Researcher: A tryptophan sits on a loop beside the mostly helical site on our target, a contact-dependent growth inhibition system immunity protein from Burkholderiales.

The target sequence: MLDFWGGSVMGVHRILRCLFSACLNQDFDLIFGTADDAIRAFFDHGSRDEVLAAIEEIRAIVNMNLQESEAQKLILEDLGSCYYYPADWPSAALWLNHVVGLLGG

The starting minibinder, 94 residues long: GARIRVRATVPPEFRAAIDDVLEGLRDAGLEFDVRITADPAERVREIDISAIRARDGRLTRDQLQAIYFAALQLQLLAPPDAPPTIELELSDLQ

Computed backbone of the complex, before any changes:
Amino acid sequence: MLDFWGGSVMGVHRILRCLFSACLNQDFDLIFGTADDAIRAFFDHGSRDEVLAAIEEIRAIVNMNLQESEAQKLILEDLGSCYYYPADWPSAALWLNHVVGLLGG
Amino acid sequence: GARIRVRATVPPEFRAAIDDVLEGLRDAGLEFDVRITADPAERVREIDISAIRARDGRLTRDQLQAIYFAALQLQLLAPPDAPPTIELELSDLQ
Repeated sequence: MLDFWGGSVMGVHRILRCLFSACLNQDFDLIFGTADDAIRAFFDHGSRDEVLAAIEEIRAIVNMNLQESEAQKLILEDLGSCYYYPADWPSAALWLNHVVGLLGG
Repeated sequence: GARIRVRATVPPEFRAAIDDVLEGLRDAGLEFDVRITADPAERVREIDISAIRARDGRLTRDQLQAIYFAALQLQLLAPPDAPPTIELELSDLQ
């Protein structure tokens, strides 16, 4: 199911917050393996509508053209990712576009 | 066993979605106890899924992922302006 509540202002990035906090949790390497494996698990278990909504939310973030410090706060604090993408990726935009690719976008 | 506890305010018309999540856990080969607490208006206030276990006593990696996916689905039932509180306990996993 895409989102029972629609795209309300209070629900901005709602799917992505759930995805990152649940699948990129503090134990994601034990449970899923790599961060990519966690994203692939969401692709495999999520409904088509949920996956498409995640892609749209990611693209909206990339299109904000955030400064890197702002993007780190959003991804690592507000959205709750325990995967520390700066260790592996030069920017949030590059990592997020990689995630879109894993989701079939 | 593992445990998922969600505190939220879920409208009664979404009760079927909760049942779908529980069925997804059963389809993954999991057994569990469930307690759903509702207020007099039939809004669900707490969903407590406890003693989550495989029939053979050890959770597989796929079953563990199903537990995390169930927790994600339950969070999505909460209204956007009142995000849920969720506890996920996996102390018997290691």

Modeller: The binder's second helix supplies most contacts, while its loops reach that tryptophan, target Trp5. All structures and binding changes here are computed predictions, not measurements.

Researcher: Take leucine in place of binder Phe14, which touches target Phe4 and Trp5, with aspartate in place of Pro80, which touches target Trp5 and Met10. Is binding predicted to strengthen or weaken?

Modeller: Neither; it stays about the same, so the start remains the working design. Neither new residue keeps a steady contact, and binder Ala78 loses its hydrogen bond to target Arg14, suggesting these contacts add little here.

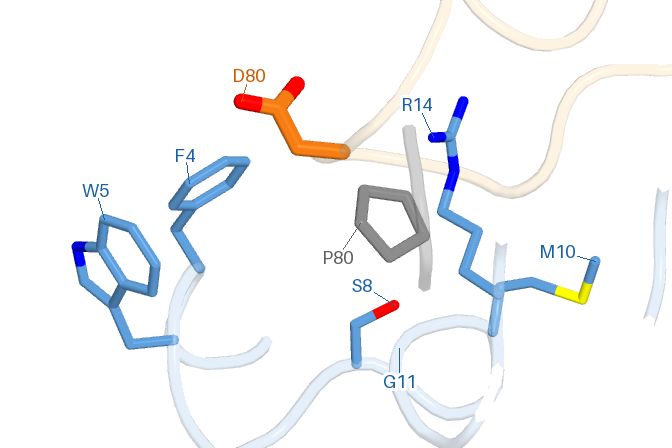
Aspartate in place of Pro80 near target Trp5 and Met10, with the old side chain gray, the new orange and target residues blue. Throughout, dashed lines are the polar contacts of just the one model drawn; a bond that most other predictions lack is treated as absent in the text.

Researcher: Binder Phe69 rests against target His45 and Gly46. Is tyrosine in its place bad news?

Modeller: Yes, predicted binding suffers. No reliable pose emerges, but the added hydroxyl may be costly to bury.

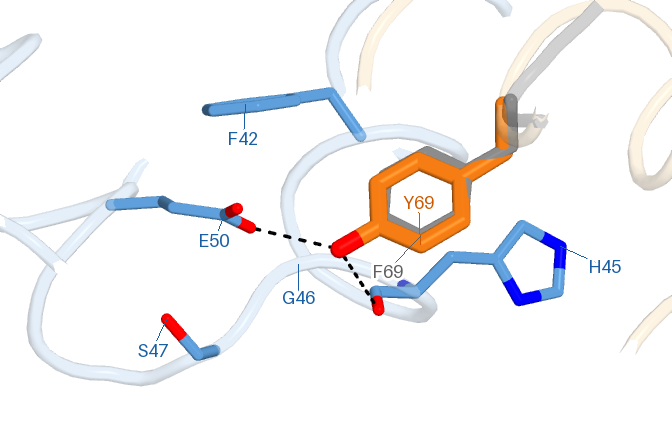
Tyrosine in place of Phe69, near target His45 and Gly46.

Researcher: Binder Gln65 hydrogen-bonds to the backbone of target Ile31 and touches Phe32. Does histidine in its place outperform the working design?

Modeller: No, it is predicted to underperform. Its placement is uncertain; perhaps the ring cannot reproduce glutamine's bond.

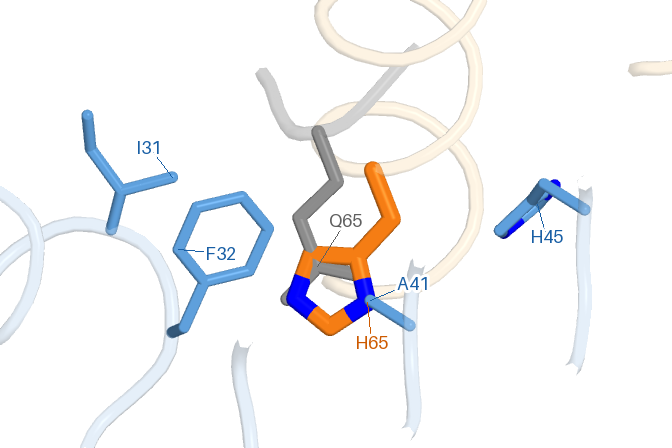
Histidine in place of Gln65, near target Ile31 and Phe32.

Researcher: Would methionine in place of Phe14, against target Phe4 and Trp5, disrupt binding?

Modeller: No, modelled binding looks undisturbed, and the working design stands. Methionine makes no lasting contact, again suggesting the ring is dispensable.

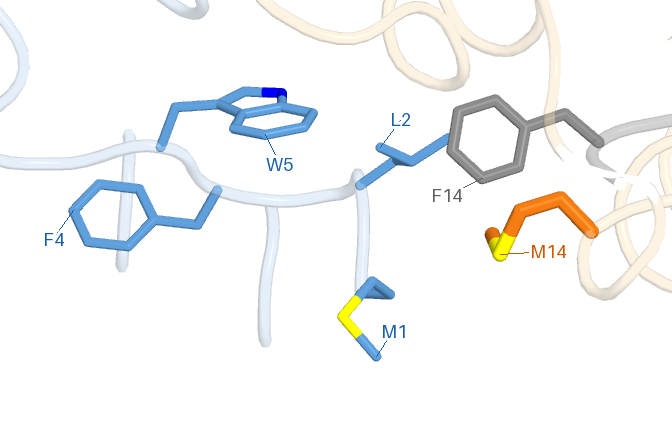
Methionine in place of Phe14, near target Phe4 and Trp5.

Researcher: Binder Leu76 touches target Ile15 and Cys18, and its backbone bonds to Arg14. Does isoleucine in its place strengthen or weaken binding?

Modeller: It is predicted to strengthen it, and this mutant becomes the working design. Isoleucine keeps those contacts and adds target Glu50, which also gains a hydrogen bond from binder Gln73. Branching nearer the backbone may fit this surface better.

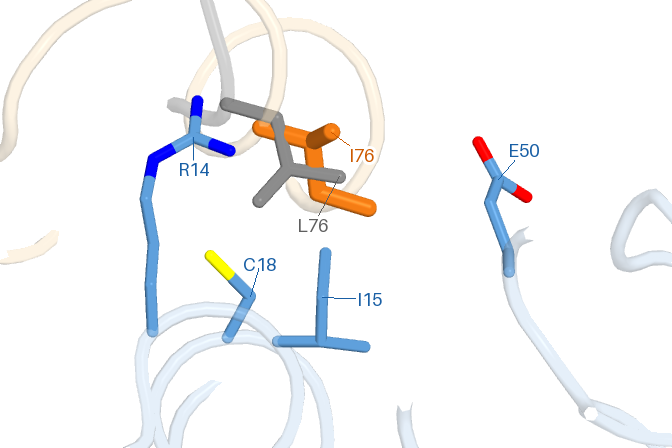
Isoleucine in place of Leu76, near target Ile15, Cys18 and Glu50.

Researcher: Is tryptophan in place of Gln65, beside target Ile31 and Phe32, bad news?

Modeller: Yes, predicted binding suffers badly. There is no dependable pose, though so large a ring probably crowds the spot and forfeits glutamine's bond.

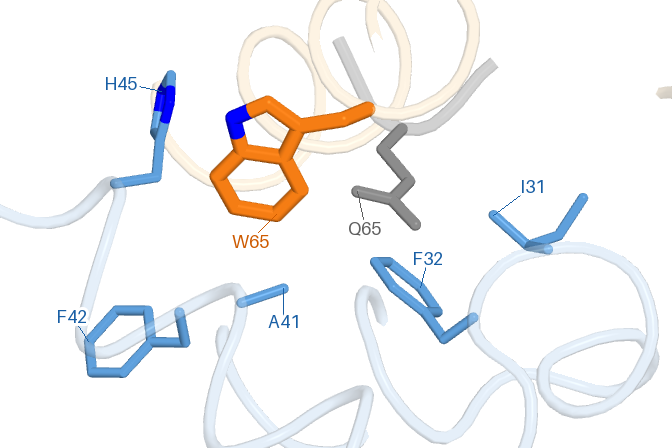
Tryptophan in place of Gln65, overlaid on the earlier pose near target Ile31 and Phe32.

Researcher: Binder Ala78, in a loop, bonds through its backbone to target Arg14. Does proline in its place outperform the working design?

Modeller: No, it is expected to underperform. The pose is unresolved; proline may restrict the loop unfavorably.

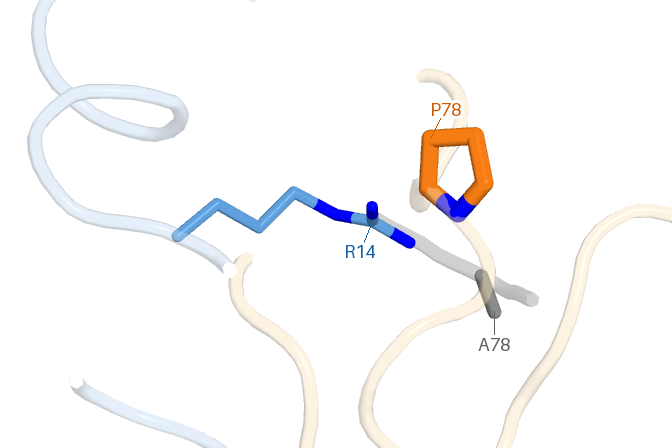
Proline in place of Ala78, overlaid on the earlier pose near target Arg14.

Researcher: Would glutamate in place of Gln73, which hydrogen-bonds to target Glu50, disrupt binding?

Modeller: No, it greatly enhances predicted binding and joins the working design. Glutamate lies against target His45 and hydrogen-bonds to it. That pairing apparently outweighs both the like charge of nearby Glu50 and binder Arg61 losing its bond to the backbone of target Phe32.

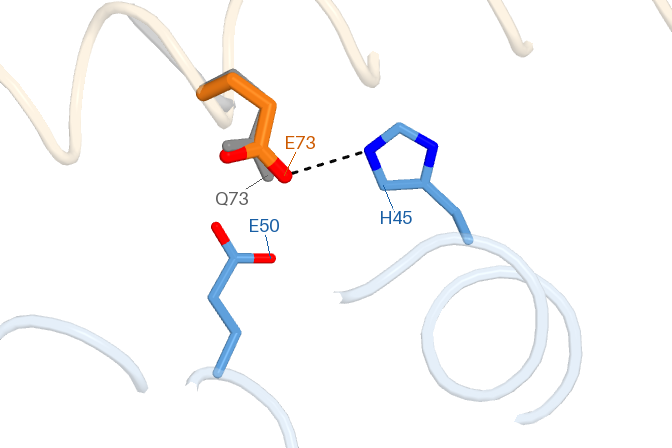
Glutamate in place of Gln73, near target His45 and Glu50.

Researcher: Consider arginine in place of Gln65, bonded to target Ile31, with methionine in place of Phe69, now nestled among target Cys23, Phe32, Ala41, Phe42 and His45. Stronger or weaker?

Modeller: Predicted to be far weaker. Arginine touches only target Phe32, and methionine misses Ala41 and Phe42. Binder Arg61 and Glu73 also lose their bonds to target Leu30 and His45, respectively. Either edit could be responsible.

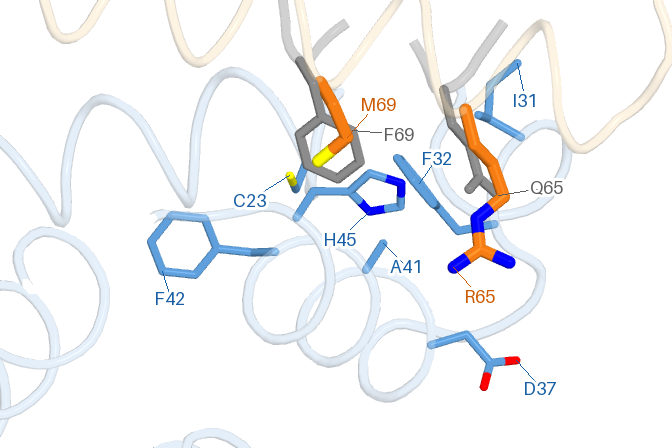
Arginine in place of Gln65 and methionine in place of Phe69, near target Phe32 and His45.

Researcher: Is lysine in place of Glu73, the partner of target His45, bad news?

Modeller: Yes, computed binding suffers. Lysine forms a salt bridge with target Glu50, but the His45 bond goes, and binder Gln65 no longer presses against target Ile31. The histidine seems the more valuable partner.

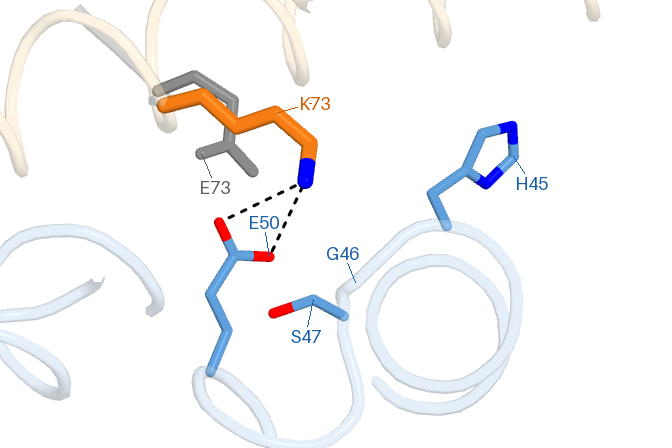
Lysine in place of Glu73, near target His45 and Glu50.

Researcher: Binder Leu72 fits against target Cys18, Ala22 and Phe42. Does valine in its place outperform the working design?

Modeller: No, it is predicted to fall far short. Valine only grazes those residues and target Cys23, so it is probably too short to fill this hydrophobic pocket.

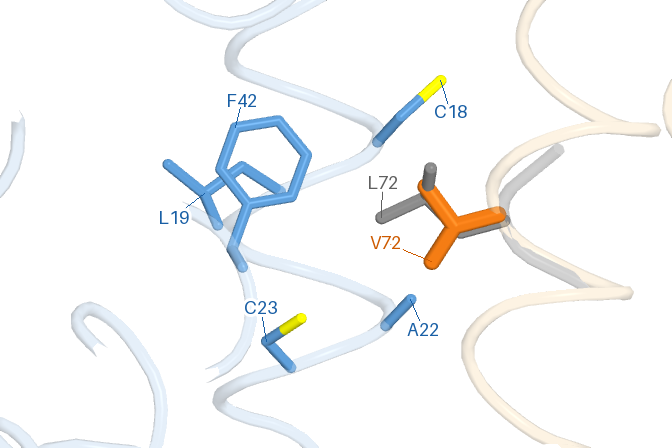
Valine in place of Leu72, near target Cys18, Ala22 and Phe42.

Researcher: Binder Gln75 touches target Cys18 and bonds through its backbone to Arg14, while binder Leu93 brushes target Leu30. Would asparagine in place of each disrupt binding?

Modeller: No, the pair enhances predicted binding, and both carry forward. Asn75 keeps the same contacts, and Asn93 has no steady ones. Binder Pro11 and Pro79 gain contact with target Trp5, while binder Glu73 loses its packing with target His45 but keeps the bond. Better loop seating may help, though neither edit can be credited alone.

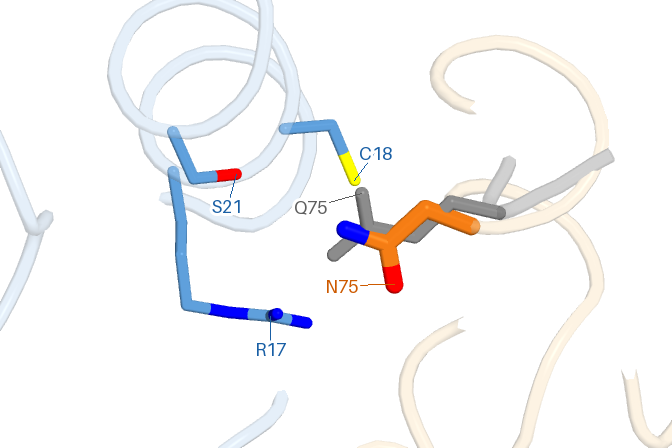
Asparagine in place of Gln75, near target Arg17, Cys18 and Ser21.

Researcher: What about arginine in place of Glu73, bonded to target His45, with valine in place of Ala78, whose backbone now bonds to target Trp5 and Arg14? Does binding strengthen or weaken?

Modeller: It is predicted to weaken sharply. Arginine forms a salt bridge with target Glu50 and bonds to the His45 backbone, but valine loses the Trp5 bond. The pose shifts, costing contacts with target Trp5, Asn25 and Ile31. Those losses may explain the drop, whichever edit causes them.

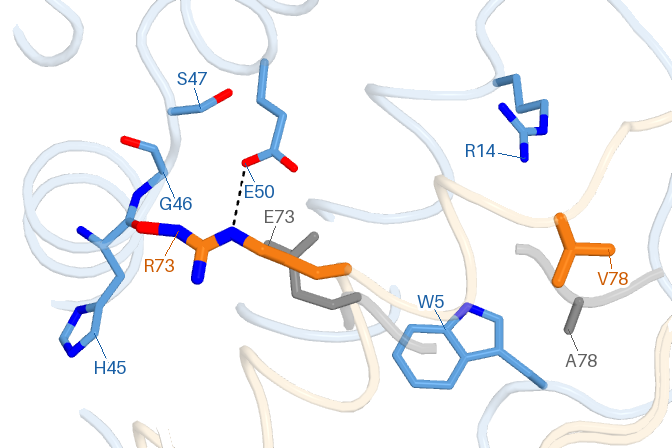
Arginine in place of Glu73 and valine in place of Ala78, with target Trp5, Arg14, His45 and Glu50.

Researcher: Is alanine in place of Leu72, against target Cys18, Ala22 and Phe42, bad news?

Modeller: Yes, modelled binding suffers heavily. Alanine scarcely reaches the first two and misses Phe42, presumably leaving a gap, as valine does.

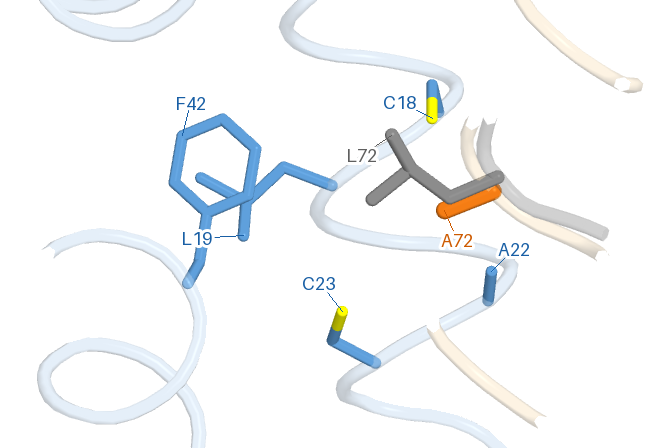
Alanine in place of Leu72, near target Cys18, Ala22 and Phe42.

Researcher: Does the mutant with glutamine in place of Ala78, the backbone partner of target Trp5 and Arg14, outperform the working design?

Modeller: No, it is predicted to do far worse. Both backbone bonds survive, so the contacts do not explain the loss.

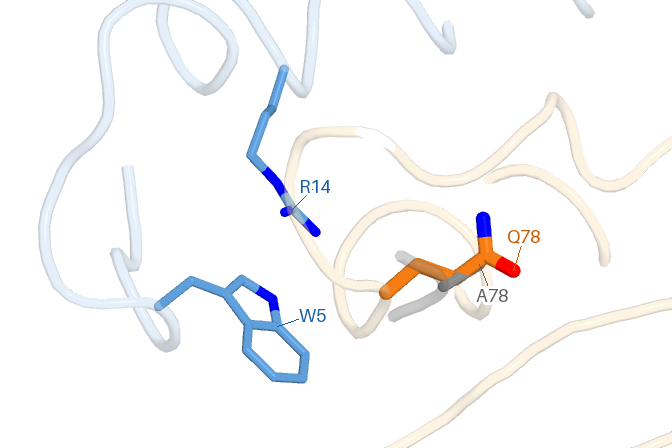
Glutamine in place of Ala78, near target Trp5 and Arg14.

Researcher: Take phenylalanine in place of Leu72, against target Cys18, Ala22 and Phe42, with glutamine in place of Glu73, bonded to target His45. Would that disrupt binding?

Modeller: Yes, predicted binding is severely disrupted. Phenylalanine trades target Ala22 for Leu19 and Glu50, and glutamine merely skims Glu50. Binder Phe69 gains target Gly46 but loses Cys23, Phe32 and Ala41. Crowding and the missing His45 bond could both contribute.

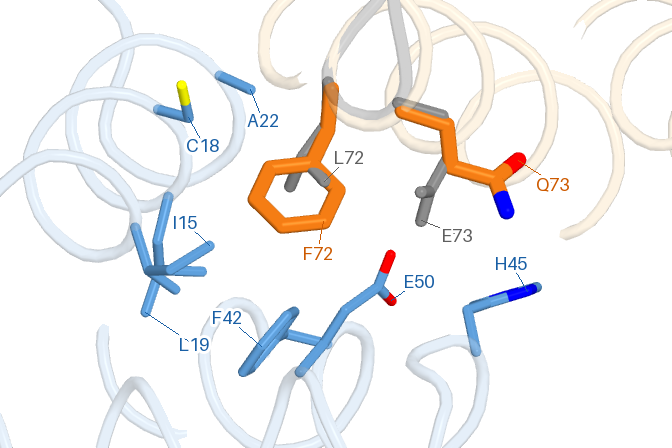
Phenylalanine in place of Leu72 and glutamine in place of Glu73, near target Phe42, His45 and Glu50.

Researcher: Binder Tyr68 lies against target Asn25 and Ile31. Does arginine in its place strengthen or weaken binding?

Modeller: It is predicted to weaken it greatly. No trustworthy pose emerges, but a flexible, charged chain is probably a poor substitute for a flat ring against isoleucine.

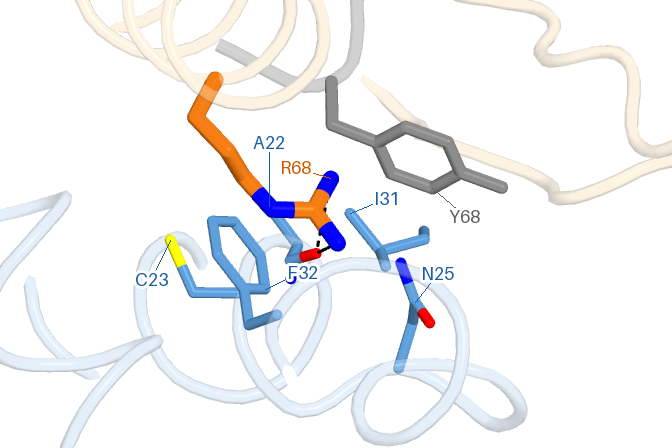
Arginine in place of Tyr68, near target Asn25 and Ile31.

Researcher: Which design comes out best overall?

Modeller: The one with glutamate in place of Gln73, isoleucine in place of Leu76, and asparagine in place of both Gln75 and Leu93. It is predicted to bind far better than the start, with a confidently modelled interface.

Its sequence: GARIRVRATVPPEFRAAIDDVLEGLRDAGLEFDVRITADPAERVREIDISAIRARDGRLTRDQLQAIYFAALELNILAPPDAPPTIELELSDNQ

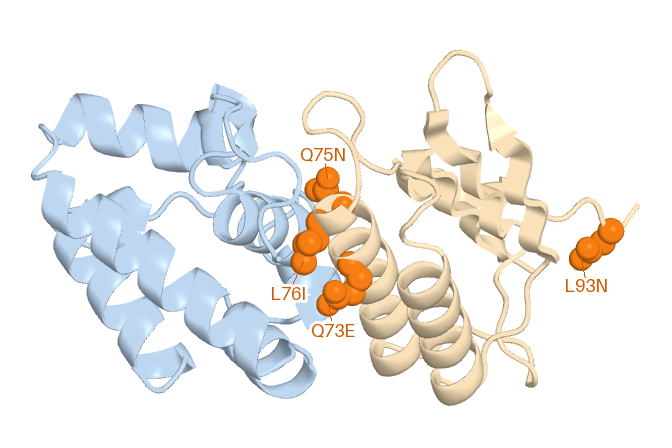
The final complex, with the target pale blue, the binder pale orange and side chains that differ from the start as orange spheres.

Researcher: What does this target want from a binder?

Modeller: The predictions favor a helix with closely fitted hydrophobic side chains: leucine at 72 against target Cys18, Ala22 and Phe42, phenylalanine at 69 between target Phe32 and His45, tyrosine at 68 over target Ile31, and isoleucine at 76 by target Ile15. They also favor glutamine at 65 for the backbone of target Ile31, glutamate at 73 for target His45, and alanine at 78 beside target Trp5 and Arg14. The asparagines at 75 and 93 are supported only as a pair, while binder positions 14 and 80 seem tolerant.

They argue against shrinking binder residue 72, adding a hydroxyl at 69, or placing rings at 65, arginine at 68, or proline or glutamine at 78. They also disfavor positive charge at 73, even though it pairs with target Glu50.